User: The target is the bacterial large ribosomal subunit protein uL22.
Target sequence: MEGKAISRYVRSSPRRARLVADLVRGLPVEEAYAVLQYCRKRAATPVLKTLRSAVSNALSSAGTLQLRVEDLRIAELRIDEGPSLKRFRAMSMGRVGRVRRRTSHITVVVTSATGRV
Starting nanobody, numbered straight along its chain: QVQLQESGGGLVQAGGSLRLSCAASGRIFSDNDMGWFRKAPGKEREFVAAITSSDGKTYYADSVKGRFAFSRDNAKNTVYLQMNSLKPEDTAVYYCVAGFIYPVGGRYYYLPLYWGQGTQVTVSS

Folding the sequences together gives this model.
Amino acid sequence: MEGKAISRYVRSSPRRARLVADLVRGLPVEEAYAVLQYCRKRAATPVLKTLRSAVSNALSSAGTLQLRVEDLRIAELRIDEGPSLKRFRAMSMGRVGRVRRRTSHITVVVTSATGRV
Amino acid sequence: QVQLQESGGGLVQAGGSLRLSCAASGRIFSDNDMGWFRKAPGKEREFVAAITSSDGKTYYADSVKGRFAFSRDNAKNTVYLQMNSLKPEDTAVYYCVAGFIYPVGGRYYYLPLYWGQGTQVTVSS
Repeated sequence: MEGKAISRYVRSSPRRARLVADLVRGLPVEEAYAVLQYCRKRAATPVLKTLRSAVSNALSSAGTLQLRVEDLRIAELRIDEGPSLKRFRAMSMGRVGRVRRRTSHITVVVTSATGRV
Repeated sequence: QVQLQESGGGLVQAGGSLRLSCAASGRIFSDNDMGWFRKAPGKEREFVAAITSSDGKTYYADSVKGRFAFSRDNAKNTVYLQMNSLKPEDTAVYYCVAGFIYPVGGRYYYLPLYWGQGTQVTVSS
């Protein structure tokens, strides 16, 4: 049984998001939750939210309570580069400056480690 | 480390009220659906209530519906369980928990991940 979720246009650079993803790729979901909740990096929150969504999708696909979170592990965790967002900021004396903000797309797939529903 | 600090337990007569509080660290509070479980002597821990972090929706065990009200104060990173019309069978150690709510097939599943140390609630006849 599989669950997938994608978070698009996350305001974190792919490099920073990949550092967080590397901490949890392949782990059992419960262990991954613990790692992400204690991780001080800002990208931990969007990775955790995407993981929660993937788990919810897996449980919904099972259609019963017989598939449990303890039965799931991260099968795929991928960070793709999203578009750079252009920002305007006010500068002194009425000038407007442009800055670039990188974005990421986070893909998480979870599967049953035991082959249960 | 996860820091969940319960308070507000005590001794109360049947029909009385207590308000439990649980303060959580900011990341735990913002990243989790907060909840309460209880353990009575000779029984397994049972779910009491949960509140989502996203929109504040509340969930209750059937045994406490209509009597208990769960709320959150995001400014203080604190949740409150108002317990009214208490009965002797409500006597238990009450645990603040942090975890996740998952809807499944028209019902819900609450996964408790972190537990507080517990606070005793005793309801006398």
Structures and changes in binding alike are computer predictions here, not laboratory measurements. The first candidate has two edits: aspartate 33 to glutamate in CDR1 and tyrosine 109 to glutamine in CDR3. Pick the right word for its predicted binding: stronger or weaker?

Reply: Stronger, by prediction, and both edits are carried forward. The binder's Tyr109 only grazes the target's Val69. Gln109 lies against the target's Leu59, Arg68 and Val69, and its side chain hydrogen-bonds to the backbone of Leu67 and Val69. Glu33 keeps the salt bridge that Asp33 makes with the target's Arg52. The new contacts gather around Gln109, so it probably helps, but the two edits are not separated.

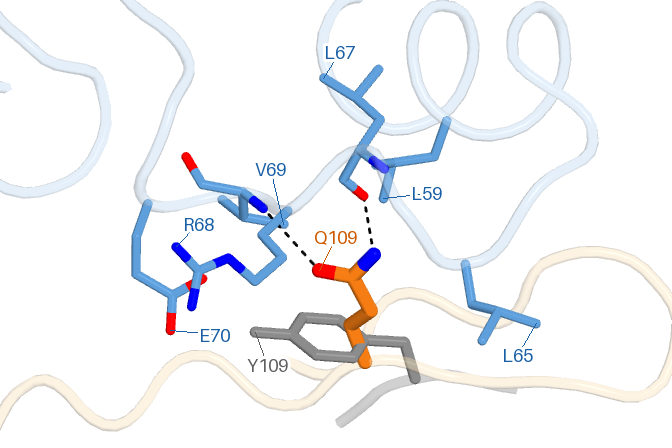
Tyrosine 109 to glutamine, with the old side chain in gray, the new one in orange, and target residues including Leu59, Leu67, Arg68 and Val69 in blue. Throughout, dashed lines are the polar contacts of just the one model drawn; the discussion ignores those that don't recur across predictions.

User: Next, a single CDR3 edit: isoleucine 101 to lysine. Would swapping the best design so far for this candidate improve the predicted hit?

Reply: No, a large setback is predicted, and the best design so far stays. The backbone of the binder's Ile101 hydrogen-bonds to the target's Arg52. With Lys101 the model finds no pose it trusts, so no new contacts can be read. A likely reason is charge: lysine brings a positive group close to the positive Arg52.

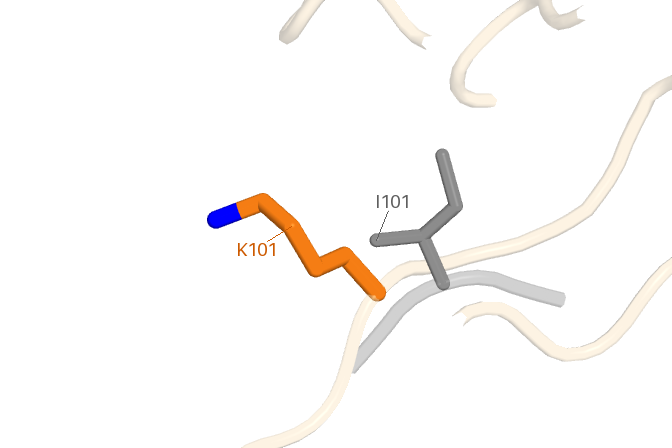
Isoleucine 101 to lysine, with no target residue close enough to be drawn.

User: Now four edits: arginine 27 to lysine in CDR1, with phenylalanine 100 to threonine, leucine 111 to isoleucine and leucine 113 to phenylalanine in CDR3. Predict the consequence for target engagement.

Reply: Probably much weaker engagement, so nothing is kept. In the best design so far, Arg27's side chain hydrogen-bonds to the backbone of the target's Gln37. Phe100 covers the target's Tyr33, Gln37, Leu48 and Arg52, Leu111 meets Glu30, Tyr33, Val69 and Glu70, and Leu113 rests on Tyr33. The candidate's own pose is unreliable. One plausible cost is polar threonine replacing a greasy ring near Leu48, but no single edit can be blamed.

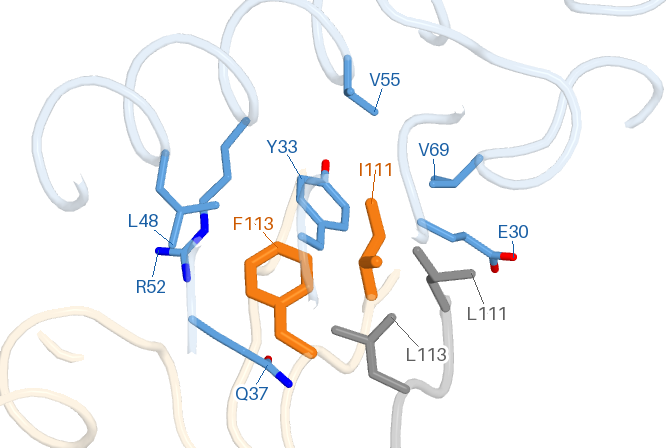
Leucine 111 to isoleucine and leucine 113 to phenylalanine, near the target's Glu30, Tyr33 and Val69.

User: Another four: asparagine 32 to histidine and glutamate 33 to arginine in CDR1, isoleucine 101 to glutamine and glutamine 109 to asparagine in CDR3. Choose one label: beneficial, detrimental or neutral.

Reply: Detrimental, and strongly so by prediction; the best design so far is unchanged. Its Asn32 hydrogen-bonds to the target's Gln37, Glu33 holds Arg52 by a salt bridge, Ile101's backbone also bonds to Arg52, and Gln109 grips the Leu67 to Val69 stretch. None of the replacements can be placed with confidence. The clearest suspect is Arg33, which would set positive charge against the target's positive Arg52.

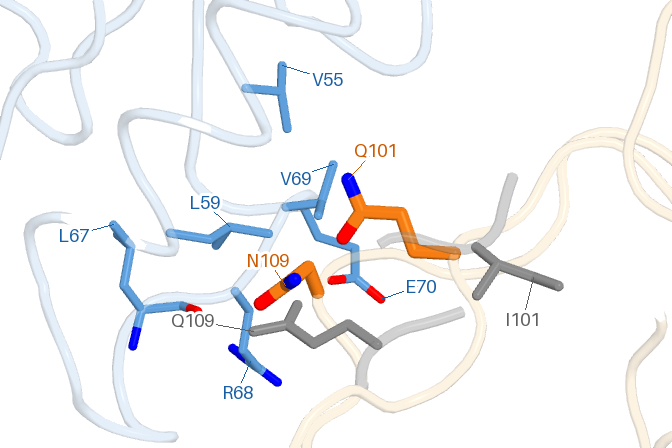
Glutamine 109 to asparagine and isoleucine 101 to glutamine, laid onto the earlier design's pose, near the target's Val55, Leu59, Leu67 and Arg68.

User: This candidate changes arginine 27 to lysine and aspartate 31 to tyrosine in CDR1, and arginine 107 to tryptophan and leucine 111 to tyrosine in CDR3. Weaker or stronger?

Reply: Weaker, by a large predicted margin, so none of the four is adopted. Before the edits, Arg27's side chain bonds to the backbone of the target's Gln37, Asp31's backbone bonds to Gln37, Arg107 lies along Leu65, and Leu111 sits among Glu30, Tyr33, Val69 and Glu70. Afterwards the model is unsure where the binder goes. Tyrosine may be too bulky for Leu111's place, though the group hides each edit's share.

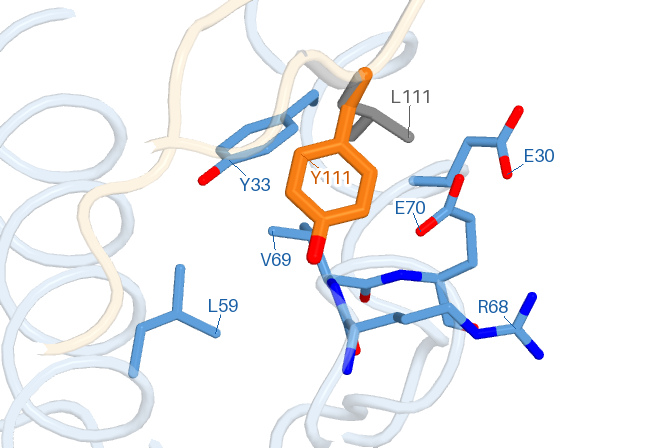
Leucine 111 to tyrosine, laid onto the earlier design's pose, near the target's Glu30, Tyr33, Val69 and Glu70.

User: Next come isoleucine 28 to alanine in CDR1, and phenylalanine 100 to methionine, arginine 107 to glutamate and leucine 111 to isoleucine in CDR3. Pick the right word for the predicted binding: stronger or weaker?

Reply: Weaker, again by a wide predicted margin; the best design so far stands. Its Ile28 has only a marginal contact with the target's Tyr38, while Phe100 and Leu111 both cover Tyr33 and Arg107 reaches Leu65. The new placement is too uncertain to interpret. Methionine and isoleucine are still greasy, so the reversed charge at 107 is one possible culprit, but it is not isolated.

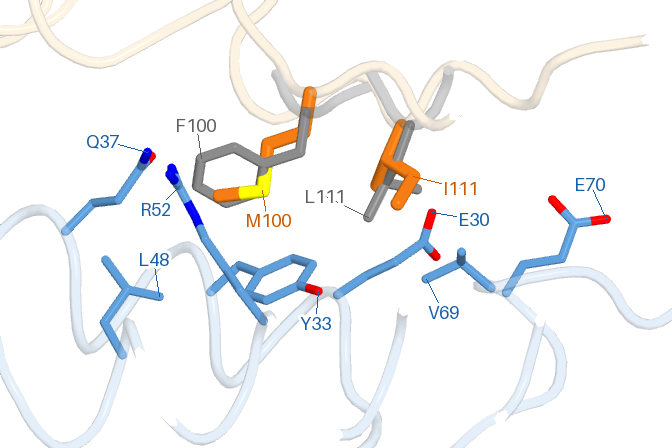
Phenylalanine 100 to methionine and leucine 111 to isoleucine, near the target's Glu30, Tyr33, Gln37 and Val69.

User: Two edits now: isoleucine 28 to phenylalanine in CDR1 and leucine 113 to isoleucine in CDR3. Would swapping the best design so far for this candidate improve the predicted hit?

Reply: No, it is a predicted setback, though not among the largest, and neither edit is kept. Ile28 sits at the edge, near the target's Tyr38, and Leu113 rests against Tyr33. Both replacements are hydrophobic, so lost greasiness is not the answer. Shape may matter, but without a dependable pose the contacts do not explain the result.

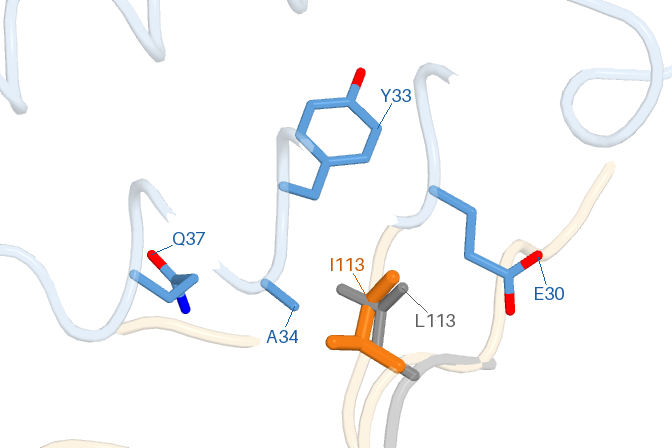
Leucine 113 to isoleucine, near the target's Glu30, Tyr33, Ala34 and Gln37.

User: A single CDR3 edit: leucine 111 to phenylalanine. Predict the consequence for target engagement.

Reply: Probably much weaker engagement, and the edit is dropped. Leu111 nestles among the target's Glu30, Tyr33, Val69 and Glu70. For Phe111 the model offers no trustworthy arrangement. Since this edit stands alone, the predicted loss belongs to it; the likely reason is that a rigid ring is too large for leucine's space.

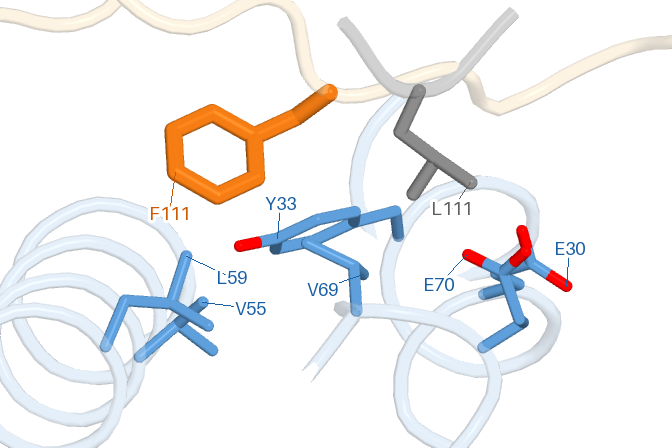
Leucine 111 to phenylalanine, near the target's Glu30, Tyr33, Val69 and Glu70.

User: Four edits: arginine 27 to phenylalanine in CDR1, and phenylalanine 100 to valine, arginine 107 to lysine and tyrosine 114 to histidine in CDR3. Choose one label: beneficial, detrimental or neutral.

Reply: Detrimental, with a large predicted loss; all four are set aside. Arg27's side chain bonds to the backbone of the target's Gln37, Phe100 spans Tyr33 to Arg52, Arg107 touches Leu65, and Tyr114 bonds to Gln37 while leaning on Tyr38. The new contacts cannot be read. Phenylalanine at 27 has no side-chain group to replace arginine's hydrogen bond, which may contribute.

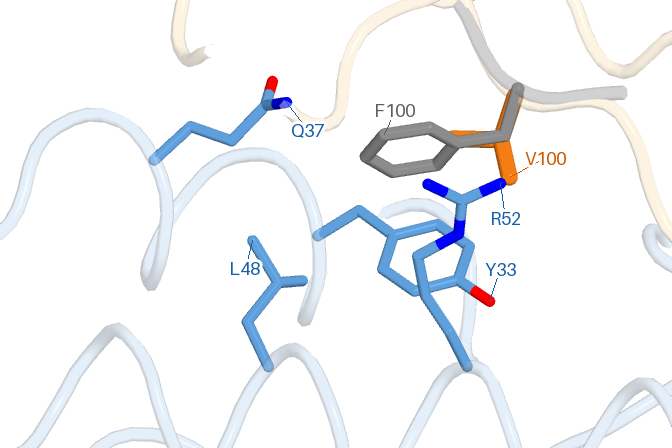
Phenylalanine 100 to valine, laid onto the earlier design's pose, near the target's Tyr33, Gln37, Leu48 and Arg52.

User: Next, glutamate 33 goes back to aspartate in CDR1, with tyrosine 102 to phenylalanine, glutamine 109 to tyrosine and leucine 113 to alanine in CDR3. Weaker or stronger?

Reply: Weaker, and by a lot, in the predictions; the best design so far holds. There, Glu33 pairs with the target's Arg52, and Tyr102 bonds to Tyr33 while filling the space around Val55, Ser56, Leu59 and Val69. Gln109 holds the backbone of Leu67 and Val69, and Leu113 covers Tyr33. The candidate has no reliable pose. Alanine's small size may leave Tyr33 less covered, but the four effects remain tangled.

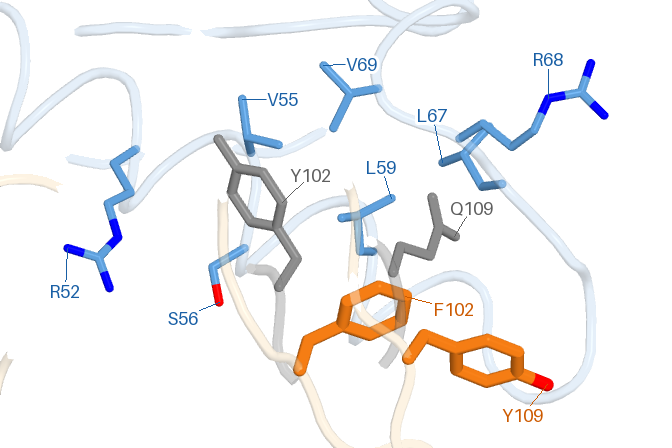
Tyrosine 102 to phenylalanine and glutamine 109 to tyrosine, near the target's Arg52, Val55, Leu59 and Val69.

User: One CDR3 edit: glutamine 109 to tryptophan. Pick the right word for the predicted binding: stronger or weaker?

Reply: Weaker, with a large predicted drop, so Gln109 stays. Its side chain hydrogen-bonds to the backbone of the target's Leu67 and Val69 and lies against Leu59, Arg68 and Val69. Trp109 yields no clear placement. Tryptophan is much bulkier and probably cannot replace both hydrogen bonds.

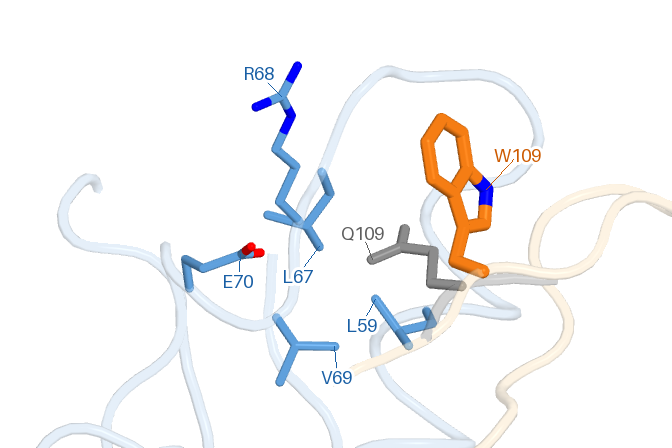
Glutamine 109 to tryptophan, near the target's Leu59, Leu67, Arg68 and Val69.

User: Tyrosine 102 to phenylalanine now comes alone, in CDR3. Would swapping the best design so far for this candidate improve the predicted hit?

Reply: Yes, a predicted improvement, and Phe102 is carried forward. Tyr102 hydrogen-bonds to the target's Tyr33 and touches Tyr33, Val55, Ser56, Leu59 and Val69. Phe102 gives up that bond and Ser56 but gains contact with Arg52. The surroundings are largely greasy, so losing a polar hydroxyl may outweigh losing its bond. This also suggests that the earlier group containing this edit failed for other reasons.

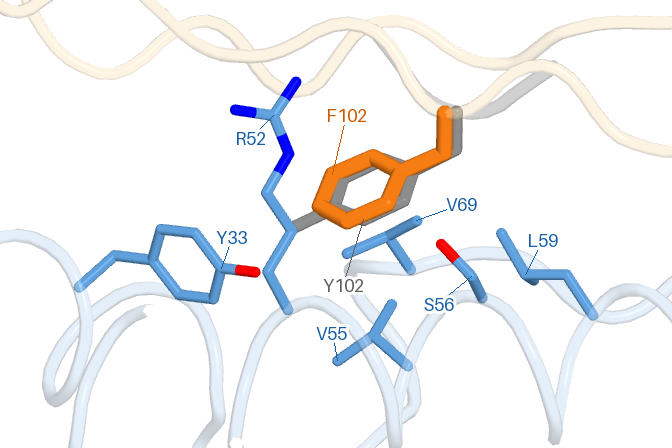
Tyrosine 102 to phenylalanine, near the target's Tyr33, Arg52, Val55 and Val69.

User: Four edits on that design: arginine 27 to methionine in CDR1, and glutamine 109 to aspartate, proline 112 to arginine and leucine 113 to histidine in CDR3. Predict the consequence for target engagement.

Reply: Probably much weaker engagement; none is retained. Arg27 bonds to the backbone of the target's Gln37 despite sitting near the like-charged Arg40. Gln109 holds Leu67 and Val69, Pro112 just reaches Glu30 and Glu70, and Leu113 covers Tyr33. No replacement is confidently placed. Aspartate is shorter than glutamine and charged, so it may lose the bonds at 109, but that is only one candidate cause.

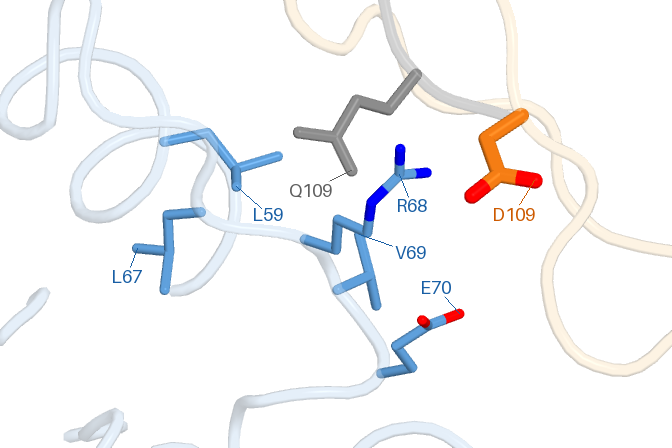
Glutamine 109 to aspartate, near the target's Leu59, Leu67, Arg68 and Val69.

User: Two CDR3 edits: isoleucine 101 to valine and glutamine 109 to tyrosine. Choose one label: beneficial, detrimental or neutral.

Reply: Detrimental, a plain predicted loss, and the best design so far remains. Val101 keeps the backbone hydrogen bond to the target's Arg52. Tyr109 still lies against Leu59, Arg68 and Val69, but exchanges glutamine's bonds to the backbone of Leu67 and Val69 for one to Glu70. That poorer exchange is the likelier cause, though the edits came together.

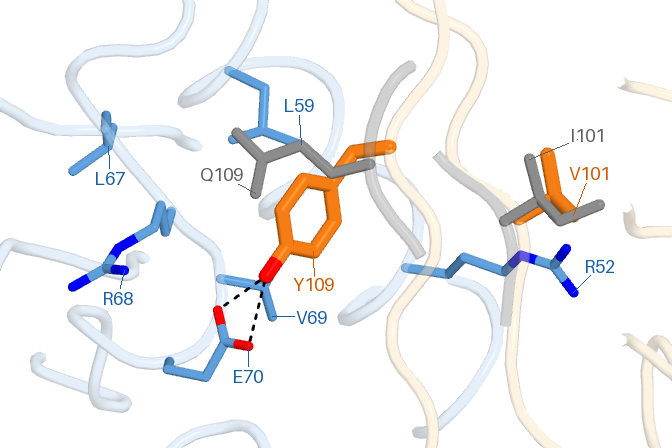
Glutamine 109 to tyrosine and isoleucine 101 to valine, near the target's Arg52, Leu67, Val69 and Glu70.

User: Now isoleucine 28 to lysine in CDR1, with phenylalanine 100 to alanine, valine 104 to phenylalanine and leucine 111 to methionine in CDR3. Weaker or stronger?

Reply: Stronger, by a large predicted margin, and all four are carried forward. Ala100 keeps contact with the target's Tyr33 but loses Gln37 and Arg52. Phe104 covers Ser60 as well as the Leu59 that Val104 already touched. Met111 keeps Glu30 and Val69, and trades Glu70 for Tyr33. Lys28 stays marginal, near Gln37 and Cys39. Elsewhere, Pro103's backbone gains a hydrogen bond to Ser56. The larger greasy surface at 104 may help, but credit belongs to the group.

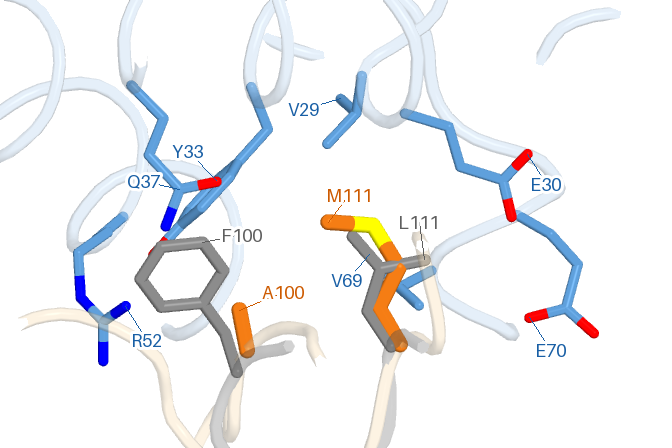
Leucine 111 to methionine and phenylalanine 100 to alanine, near the target's Glu30, Tyr33, Arg52 and Val69.

User: On that design, a single CDR3 edit: phenylalanine 102 to tryptophan. Pick the right word for the predicted binding: stronger or weaker?

Reply: Weaker, and far so by prediction; Phe102 stays. Trp102 keeps every contact Phe102 has, with the target's Tyr33, Arg52, Val55 and Val69, and adds Val29. The contacts therefore do not explain the loss. Strain from fitting a bulkier ring is a possibility, no more.

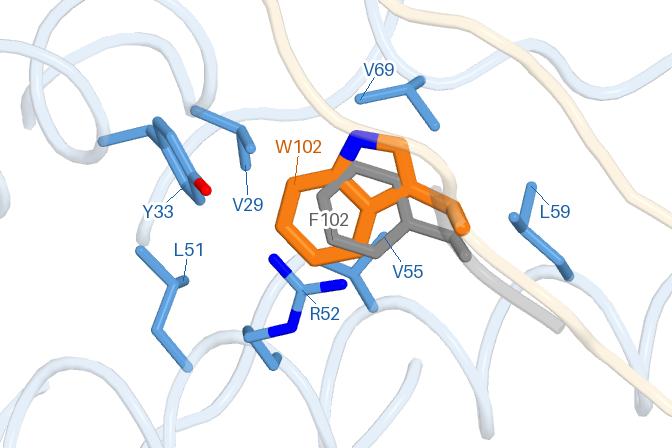
Phenylalanine 102 to tryptophan, near the target's Val29, Tyr33, Arg52 and Val55.

User: Four edits: lysine 28 to glutamine in CDR1, and isoleucine 101 to tyrosine, phenylalanine 102 to glutamate and phenylalanine 104 to tryptophan in CDR3. Would swapping the best design so far for this candidate improve the predicted hit?

Reply: No, a large setback is predicted, and none is adopted. Phe102 sits among the target's Tyr33, Arg52, Val55 and Val69, Phe104 covers Leu59 and Ser60, Ile101's backbone bonds to Arg52, and Lys28 is peripheral. The new pose is not dependable. Glutamate would put a charge beside the two valines, a likely cost, though not an isolated one.

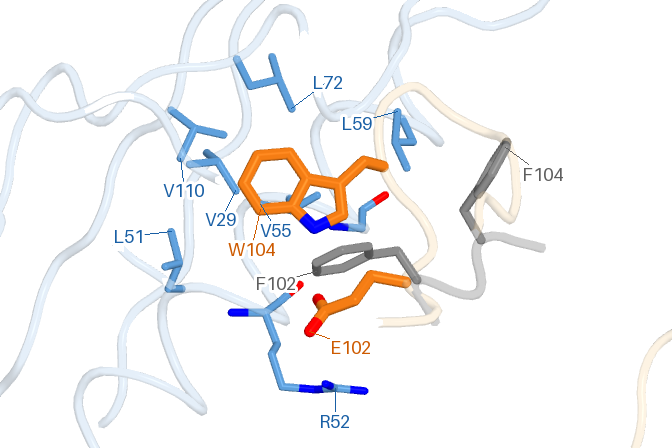
Phenylalanine 104 to tryptophan and phenylalanine 102 to glutamate, laid onto the earlier design's pose, near the target's Arg52, Val55, Ser56 and Leu59.

User: Which design is the overall best?

Reply: The one with Lys28, Glu33, Ala100, Phe102, Phe104, Gln109 and Met111, predicted to bind far more strongly than the start.
Final sequence: QVQLQESGGGLVQAGGSLRLSCAASGRKFSDNEMGWFRKAPGKEREFVAAITSSDGKTYYADSVKGRFAFSRDNAKNTVYLQMNSLKPEDTAVYYCVAGAIFPFGGRYQYMPLYWGQGTQVTVSS

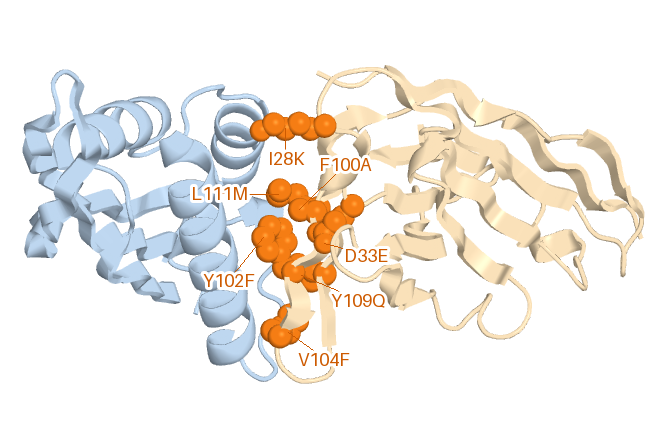
The whole final complex, with the target in pale blue, the binder in pale orange, and side chains that differ from the start as orange spheres.

User: What does this target want from a binder?

Reply: The predictions favor a greasy CDR3 center with polar anchors around it. At 102, phenylalanine suits the target's Tyr33, Val55 and Val69; tyrosine is predicted to be weaker and tryptophan much weaker, each in a single-edit comparison. At 111, a flexible, unbranched methionine or leucine looks suitable, while phenylalanine alone is predicted to be costly. Phenylalanine at 104 covers Leu59 and Ser60, but its benefit, like that of alanine at 100, is known only within a group.

Among the anchors, glutamine 109 is favored for its side-chain bonds to the backbone of Leu67 and Val69; tryptophan there is clearly disfavored, and the other replacements fared badly only in company. An acid at 33 pairs with Arg52, with glutamate's edge over aspartate unproven. Arg27 and Asn32 add hydrogen bonds to Tyr38's backbone and to Gln37. Leu113 covers Glu30 and Tyr33, and no group that replaced it did better.

What to avoid is added positive charge near Arg52, as lysine 101 shows most directly, and oversized rings at 102, 109 and 111. More contacts alone are no guarantee: tryptophan 102 gains one and is still predicted to bind far worse.